Scientist: This site features a histidine, the kind of residue HPt domains use to relay phosphate. What are the sequences' prospects as a pair?

The target is an HPt domain-containing protein from Gammaproteobacteria: MSQTAMDAGAFAEMKELMGSSFIEIITMCLQNLPEQLIQVEAAIKSQDADALFNVAHKMKSSCGSIGAFGLAKKIEVIELIGRDGTTNVSEQAYEELLSSATQVISILTAELATDGT

The starting minibinder has 71 residues: MTDKELLEEIFELLKKAKVKISEFDKKSLEKDIAEDPEFKQELRDAYKEGGINGIRGIIMLIIIFLFFGPQ

Colleague: The structures and binding effects are all computed, and none has been checked by experiment. Each binder mutant is compared with the parent, the best design so far, which only an improvement replaces.

Scientist: What about F24V+Q71S? Phe24 rests on target His57, while Gln71 has no steady partner.

Colleague: Predicted binding is unchanged. Val24 still meets target His57, binder Ser22 gains a hydrogen bond to it, perhaps compensating for the ring, and Ser71 grazes target Asn54 and Lys58.

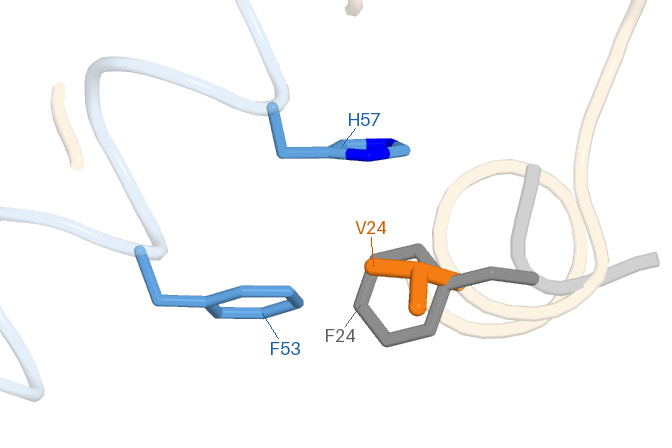
F24V near target Phe53 and His57, with the old side chain gray, the new orange and target residues blue. Here and below, any dashes link polar atoms that lie close in one sampled model; the text counts only contacts that most of the models share.

Scientist: And D25Y+I63V? Asp25, in helix 2, hydrogen-bonds to target His57 and Ser61; Ile63, in helix 4, contacts target Ile25.

Colleague: The predicted effect is negative, with no reliable placement of the binder. Lost hydrogen bonds or thinner packing could be responsible.

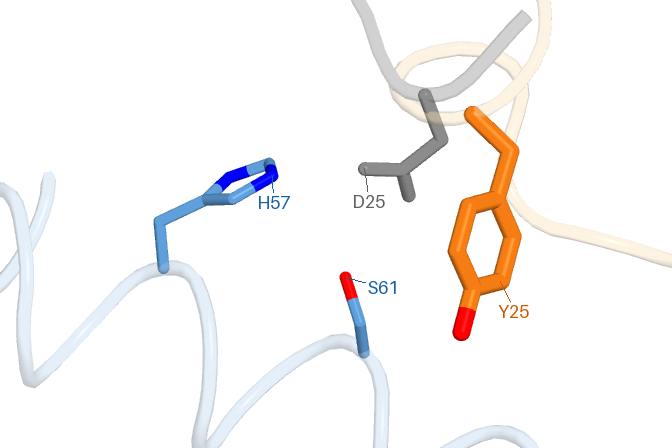
D25Y overlaid on the parent's pose, with target His57 and Ser61.

Scientist: Does Q71E matter, at that unengaged terminus?

Colleague: Predicted binding stays level. Glu71 only brushes target Lys58, probably too lightly for the opposite charges to help.

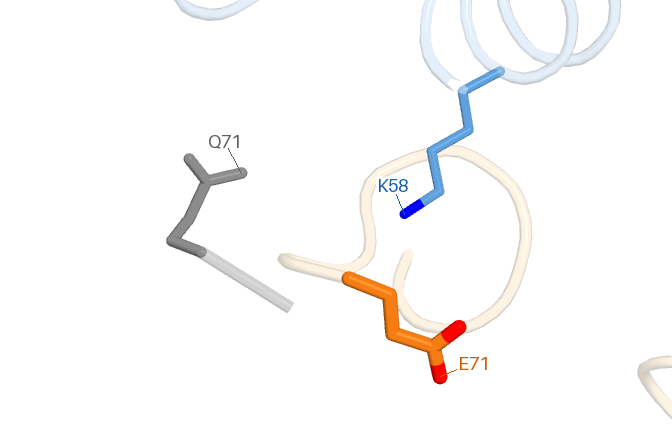
Q71E and target Lys58, with the parent overlaid on the new pose.

Scientist: R56L+I64V? Arg56 hydrogen-bonds to the backbone of target Leu17 and Met18 and lies against Met18; Ile64 meets target Met28.

Colleague: Predicted binding is greatly reduced, and the pose is uncertain. Leucine's side chain cannot donate those hydrogen bonds, though shortening Ile64 may also cost.

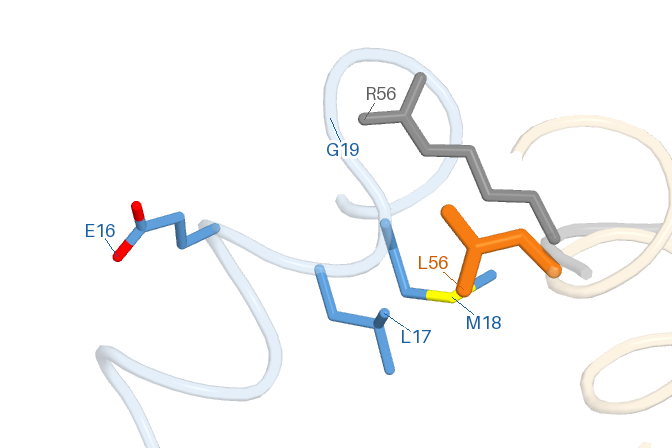
R56L overlaid on the parent's pose, with target Glu16, Leu17, Met18 and Gly19.

Scientist: D25F+M60R changes the aspartate bonded to target His57 and Ser61, plus Met60, which nestles among target Met18, Ser21, Glu24 and Ile25.

Colleague: This is predicted to diminish binding, leaving no dependable pose. Phenylalanine cannot replace aspartate's bonds, and arginine may suit that partly greasy patch poorly.

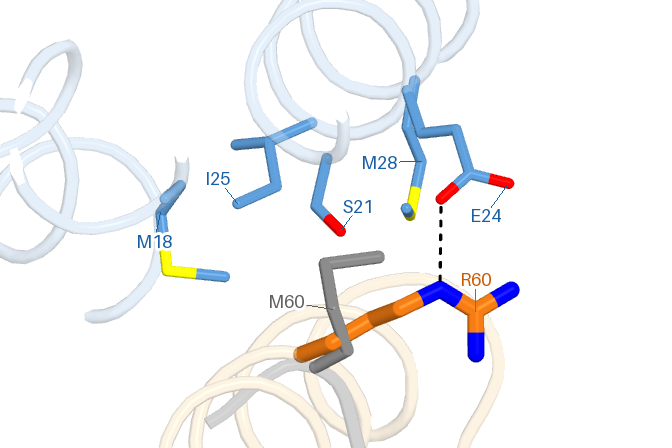
M60R among target Met18, Ser21, Glu24, Ile25 and Met28.

Scientist: How about I52A+R56K? Ile52 skims target Leu17, and Arg56 holds the target backbone there.

Colleague: Predicted binding is reduced, with the placement unresolved. Lysine keeps the charge, so arginine's reach and bonding geometry may matter, but I52A could contribute.

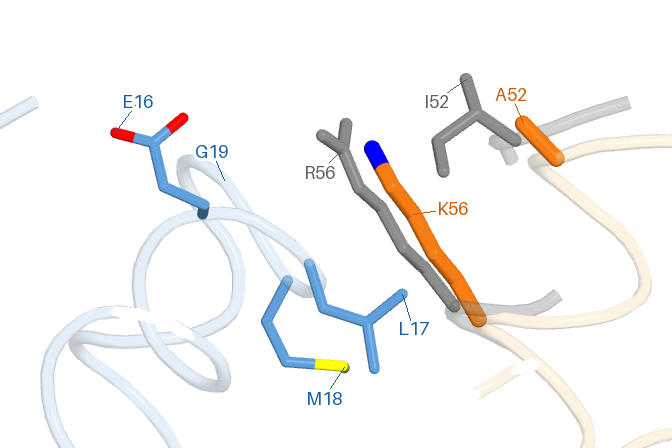
I52A+R56K beside target Glu16, Leu17, Met18 and Gly19.

Scientist: And D25G alone, removing the side chain that engages target His57 and Ser61?

Colleague: The predicted effect is negative, and no clear pose emerges. This isolates Asp25: its hydrogen bonds probably matter, although glycine may also loosen the helix.

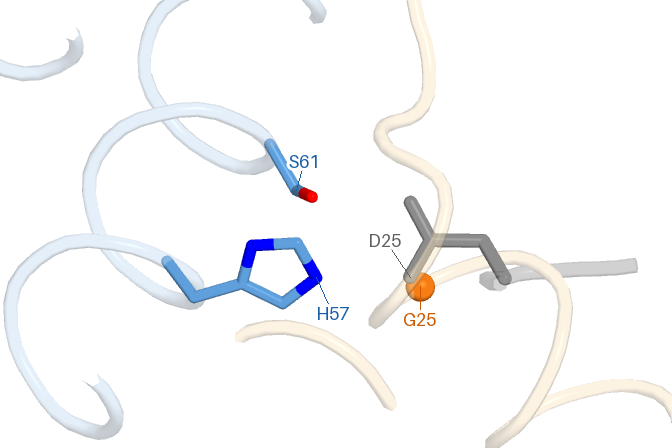
D25G opposite target His57 and Ser61.

Scientist: K15E+I55K alters helices 1 and 4, at positions without lasting target contacts.

Colleague: The predicted effect is neutral. Glu15 remains unengaged and Lys55 just reaches target Leu17, suggesting both are peripheral.

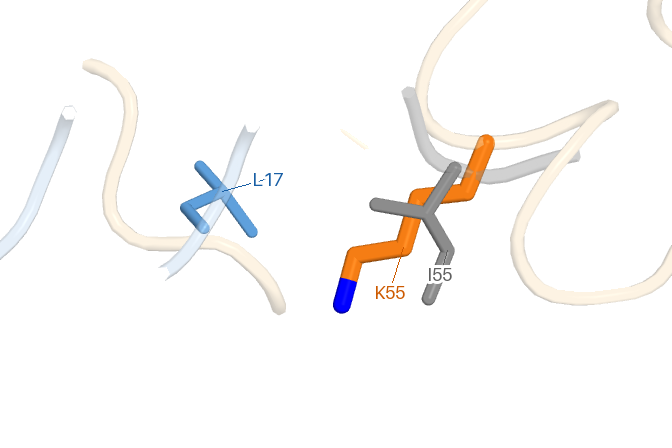
I55K near target Leu17.

Scientist: What does I59V do? Ile59, in helix 4, sits against target Leu17 and Met18.

Colleague: Predicted binding is improved, making this mutant the parent. Val59 keeps target Met18 but leaves Leu17. A smaller hydrophobic residue may let the helix settle, though the contacts alone don't explain the gain.

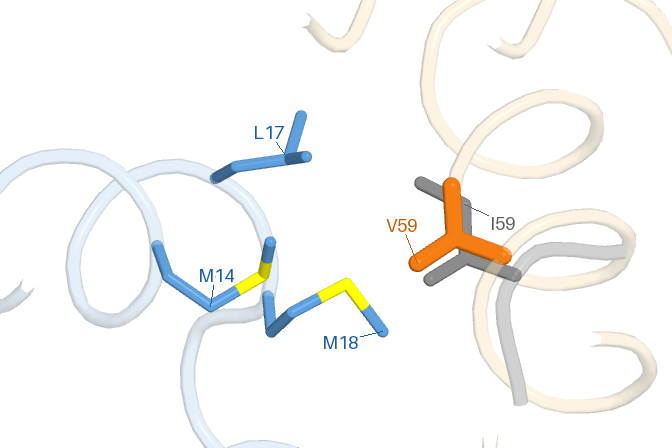
I59V with target Met14, Leu17 and Met18.

Scientist: K18N+F68S? Lys18 forms a salt bridge with target Glu13, and Phe68 covers target Met28, Cys29, Asn32 and Ser62.

Colleague: Predicted binding is about the same. Asn18 hydrogen-bonds to target Glu13, and Ser68 grazes target Lys58. Binder Val59, Ile63 and Leu66 pick up target Leu17, Met14 and Ser61, respectively, perhaps offsetting the missing ring and other lost contacts.

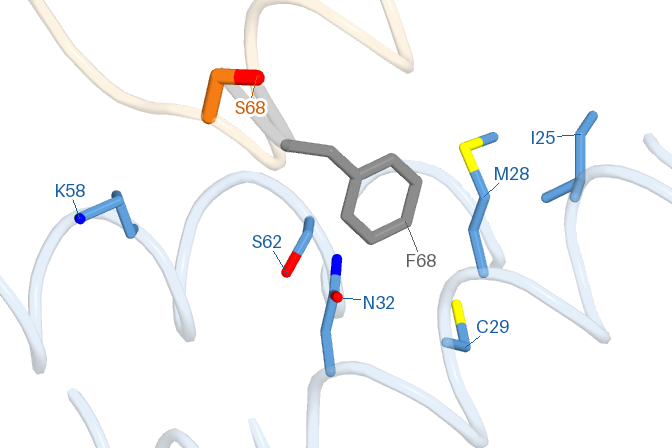
F68S with target Met28, Cys29, Asn32, Lys58 and Ser62.

Scientist: Consider A17M+F67N. Ala17 lightly touches target Leu17; Phe67 lies over target Ser61, Ser62 and Ser65.

Colleague: The predicted effect is negative, even though Met17 presses against target Leu17 and Asn67 hydrogen-bonds to target Asn32 and Ser62. Binder Phe24 and Phe68 lose some packing, and the new contacts may not repay the lost hydrophobic cover.

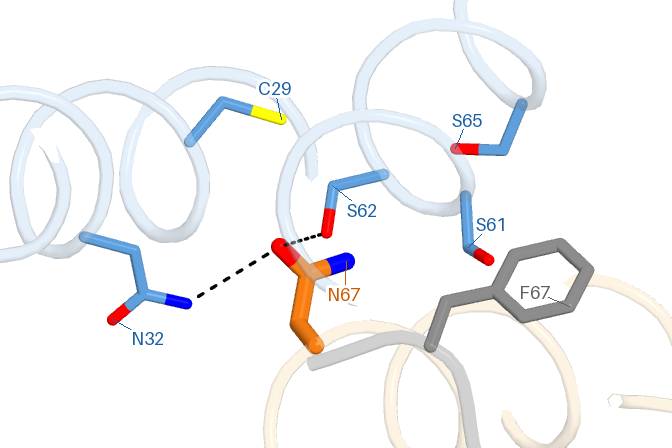
F67N with target Cys29, Asn32, Ser61, Ser62 and Ser65.

Scientist: And S22L+F68V? Loop residue Ser22 brushes target His57, while Phe68 occupies the patch around target Met28 and Asn32.

Colleague: Predicted binding falls sharply, without a trustworthy pose. Losing the ring was tolerated in the Ser68 mutant, so Leu22 or valine's branching, awkward in helices, may be the cause.

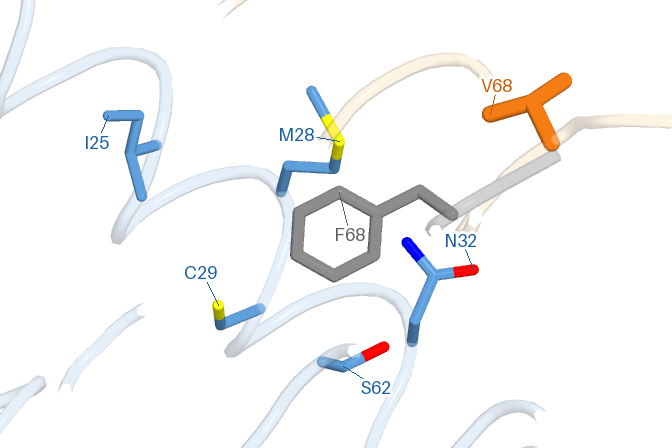
F68V with target Ile25, Met28, Cys29, Asn32 and Ser62.

Scientist: What of K20R+F24Y? Lys20, in a loop, lacks a steady partner; Phe24 now touches target Phe53 and His57.

Colleague: The pair is predicted to boost binding and joins the parent. Arg20 lies against target Phe69, Tyr24 keeps both aromatic partners, and helix 4 gains target Met14 while releasing Ser65. Arginine's flat end may suit the phenyl ring, but neither substitution is isolated.

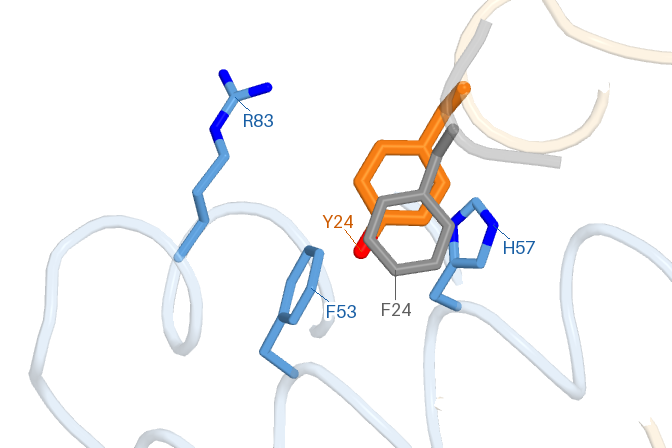
F24Y with target Phe53, His57 and Arg83.

Scientist: L66F+F67L swaps neighbors. Leu66 currently meets target Ser61, and Phe67 meets target Met28, Cys29, Asn32 and Ser62.

Colleague: The predicted effect is positive, so both carry forward. Phe66 spans target Ser61, Ser62 and Ser65, while Leu67 retains target Met28, Asn32 and Ser62. The small serines plausibly leave room for a broad ring, with leucine sufficient next door.

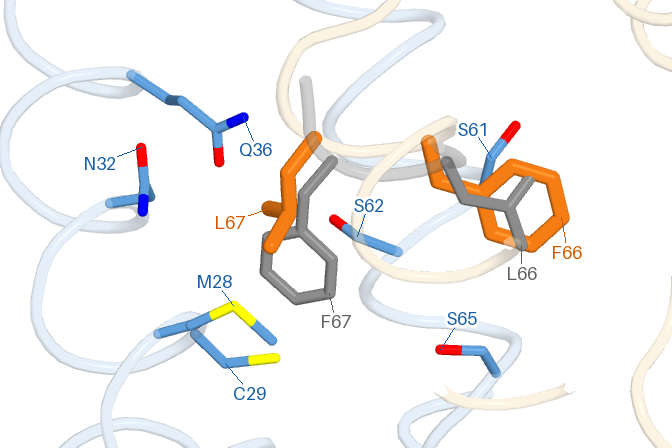
L66F+F67L with target Met28, Asn32, Ser61, Ser62 and Ser65.

Scientist: R20K+D25E? Arg20 leans on target Phe69, and Asp25 still bonds to target His57 and Ser61.

Colleague: Predicted binding is strongly reduced, and the binder's position is unclear. Both charges survive, so shape probably matters: glutamate may overshoot, or lysine may cover the ring poorly.

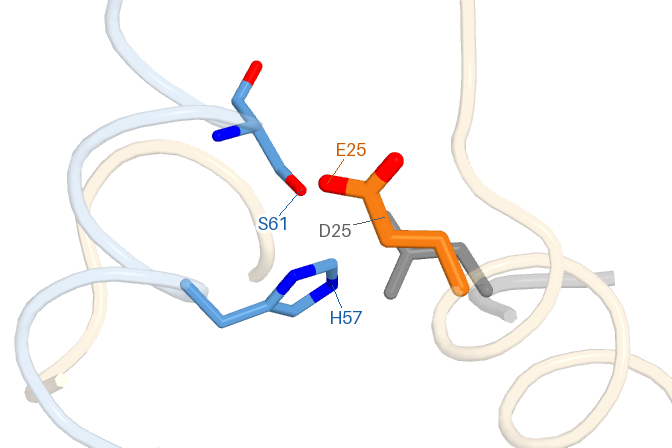
D25E overlaid on the parent's pose, with target His57 and Ser61.

Scientist: What happens with A17Q, where helix 1 skims target Leu17?

Colleague: The predicted effect is strongly negative. Gln17 grazes target Glu13, the pose shifts, and binder Gln71 loses target Lys58. Extra bulk may disturb the fit, though these contacts hardly explain so large a drop.

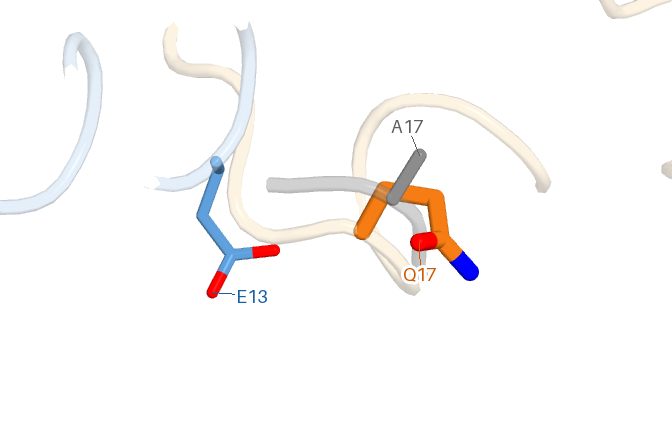
A17Q and target Glu13, with the parent overlaid on the new pose.

Scientist: M60I+Q71L? Met60 contacts target Met18, Ser21, Glu24 and Ile25; Gln71 now hydrogen-bonds to target His57 and rests on Lys58.

Colleague: This is predicted to diminish binding greatly. Ile60 keeps only target Met18 and Glu24, and Leu71 moves to target Asn54. Losing methionine's flexible reach, glutamine's hydrogen bond, or both could explain it.

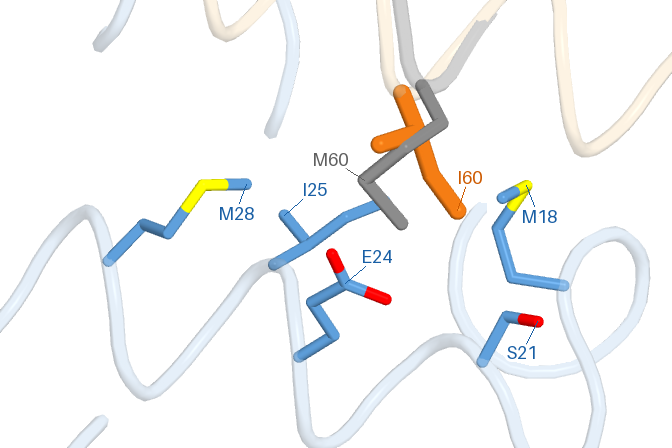
M60I among target Met18, Ser21, Glu24, Ile25 and Met28.

Scientist: And Y24V, replacing the ring against target Phe53 and His57?

Colleague: Predicted binding is greatly reduced, with no settled pose. This parent apparently relies on the ring. Valine was tolerated in the starting design alongside Q71S, so the need seems to depend on context.

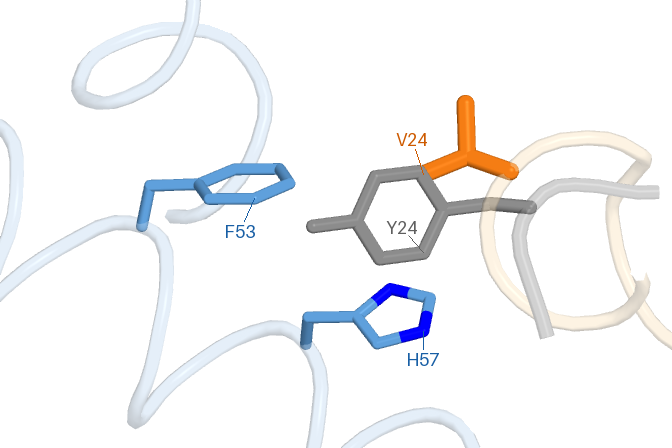
Y24V overlaid on the parent's pose, with target Phe53 and His57.

Scientist: Which design is best overall?

Colleague: The one carrying K20R+F24Y+I59V+L66F+F67L, whose predicted binding is far better than the start's, with a confidently modelled interface: MTDKELLEEIFELLKKAKVRISEYDKKSLEKDIAEDPEFKQELRDAYKEGGINGIRGIVMLIIIFFLFGPQ

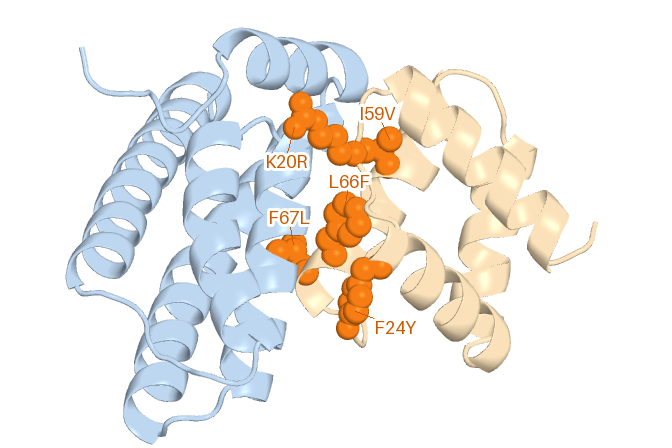
The final complex, with the target pale blue, the binder pale orange and side chains that differ from the start as orange spheres.

Scientist: So what does this target want from a binder?

Colleague: The predictions favor precise polar anchors beside a hydrophobic helix face. Binder Asp25 bonds to target His57 and Ser61, and binder Arg56 to the backbone of target Leu17 and Met18. An aromatic residue at binder position 24 covers target Phe53 and His57, accompanied by binder Arg20 against target Phe69.

Along helix 4, they favor compact Val59 and flexible Met60 around target Met18, with binder Ile63 and Ile64 against target Ile25 and Met28. The binder's Phe66 and Leu67 together cover the target's serine patch and Asn32.

They disfavor enlarging binder Ala17 or removing the ring at position 24 from the final design. Every mutant replacing Asp25, Arg56 or Met60 also has reduced predicted binding, although most carry a second substitution. At those positions, avoid assuming that a similar charge or greasiness can stand in for shape.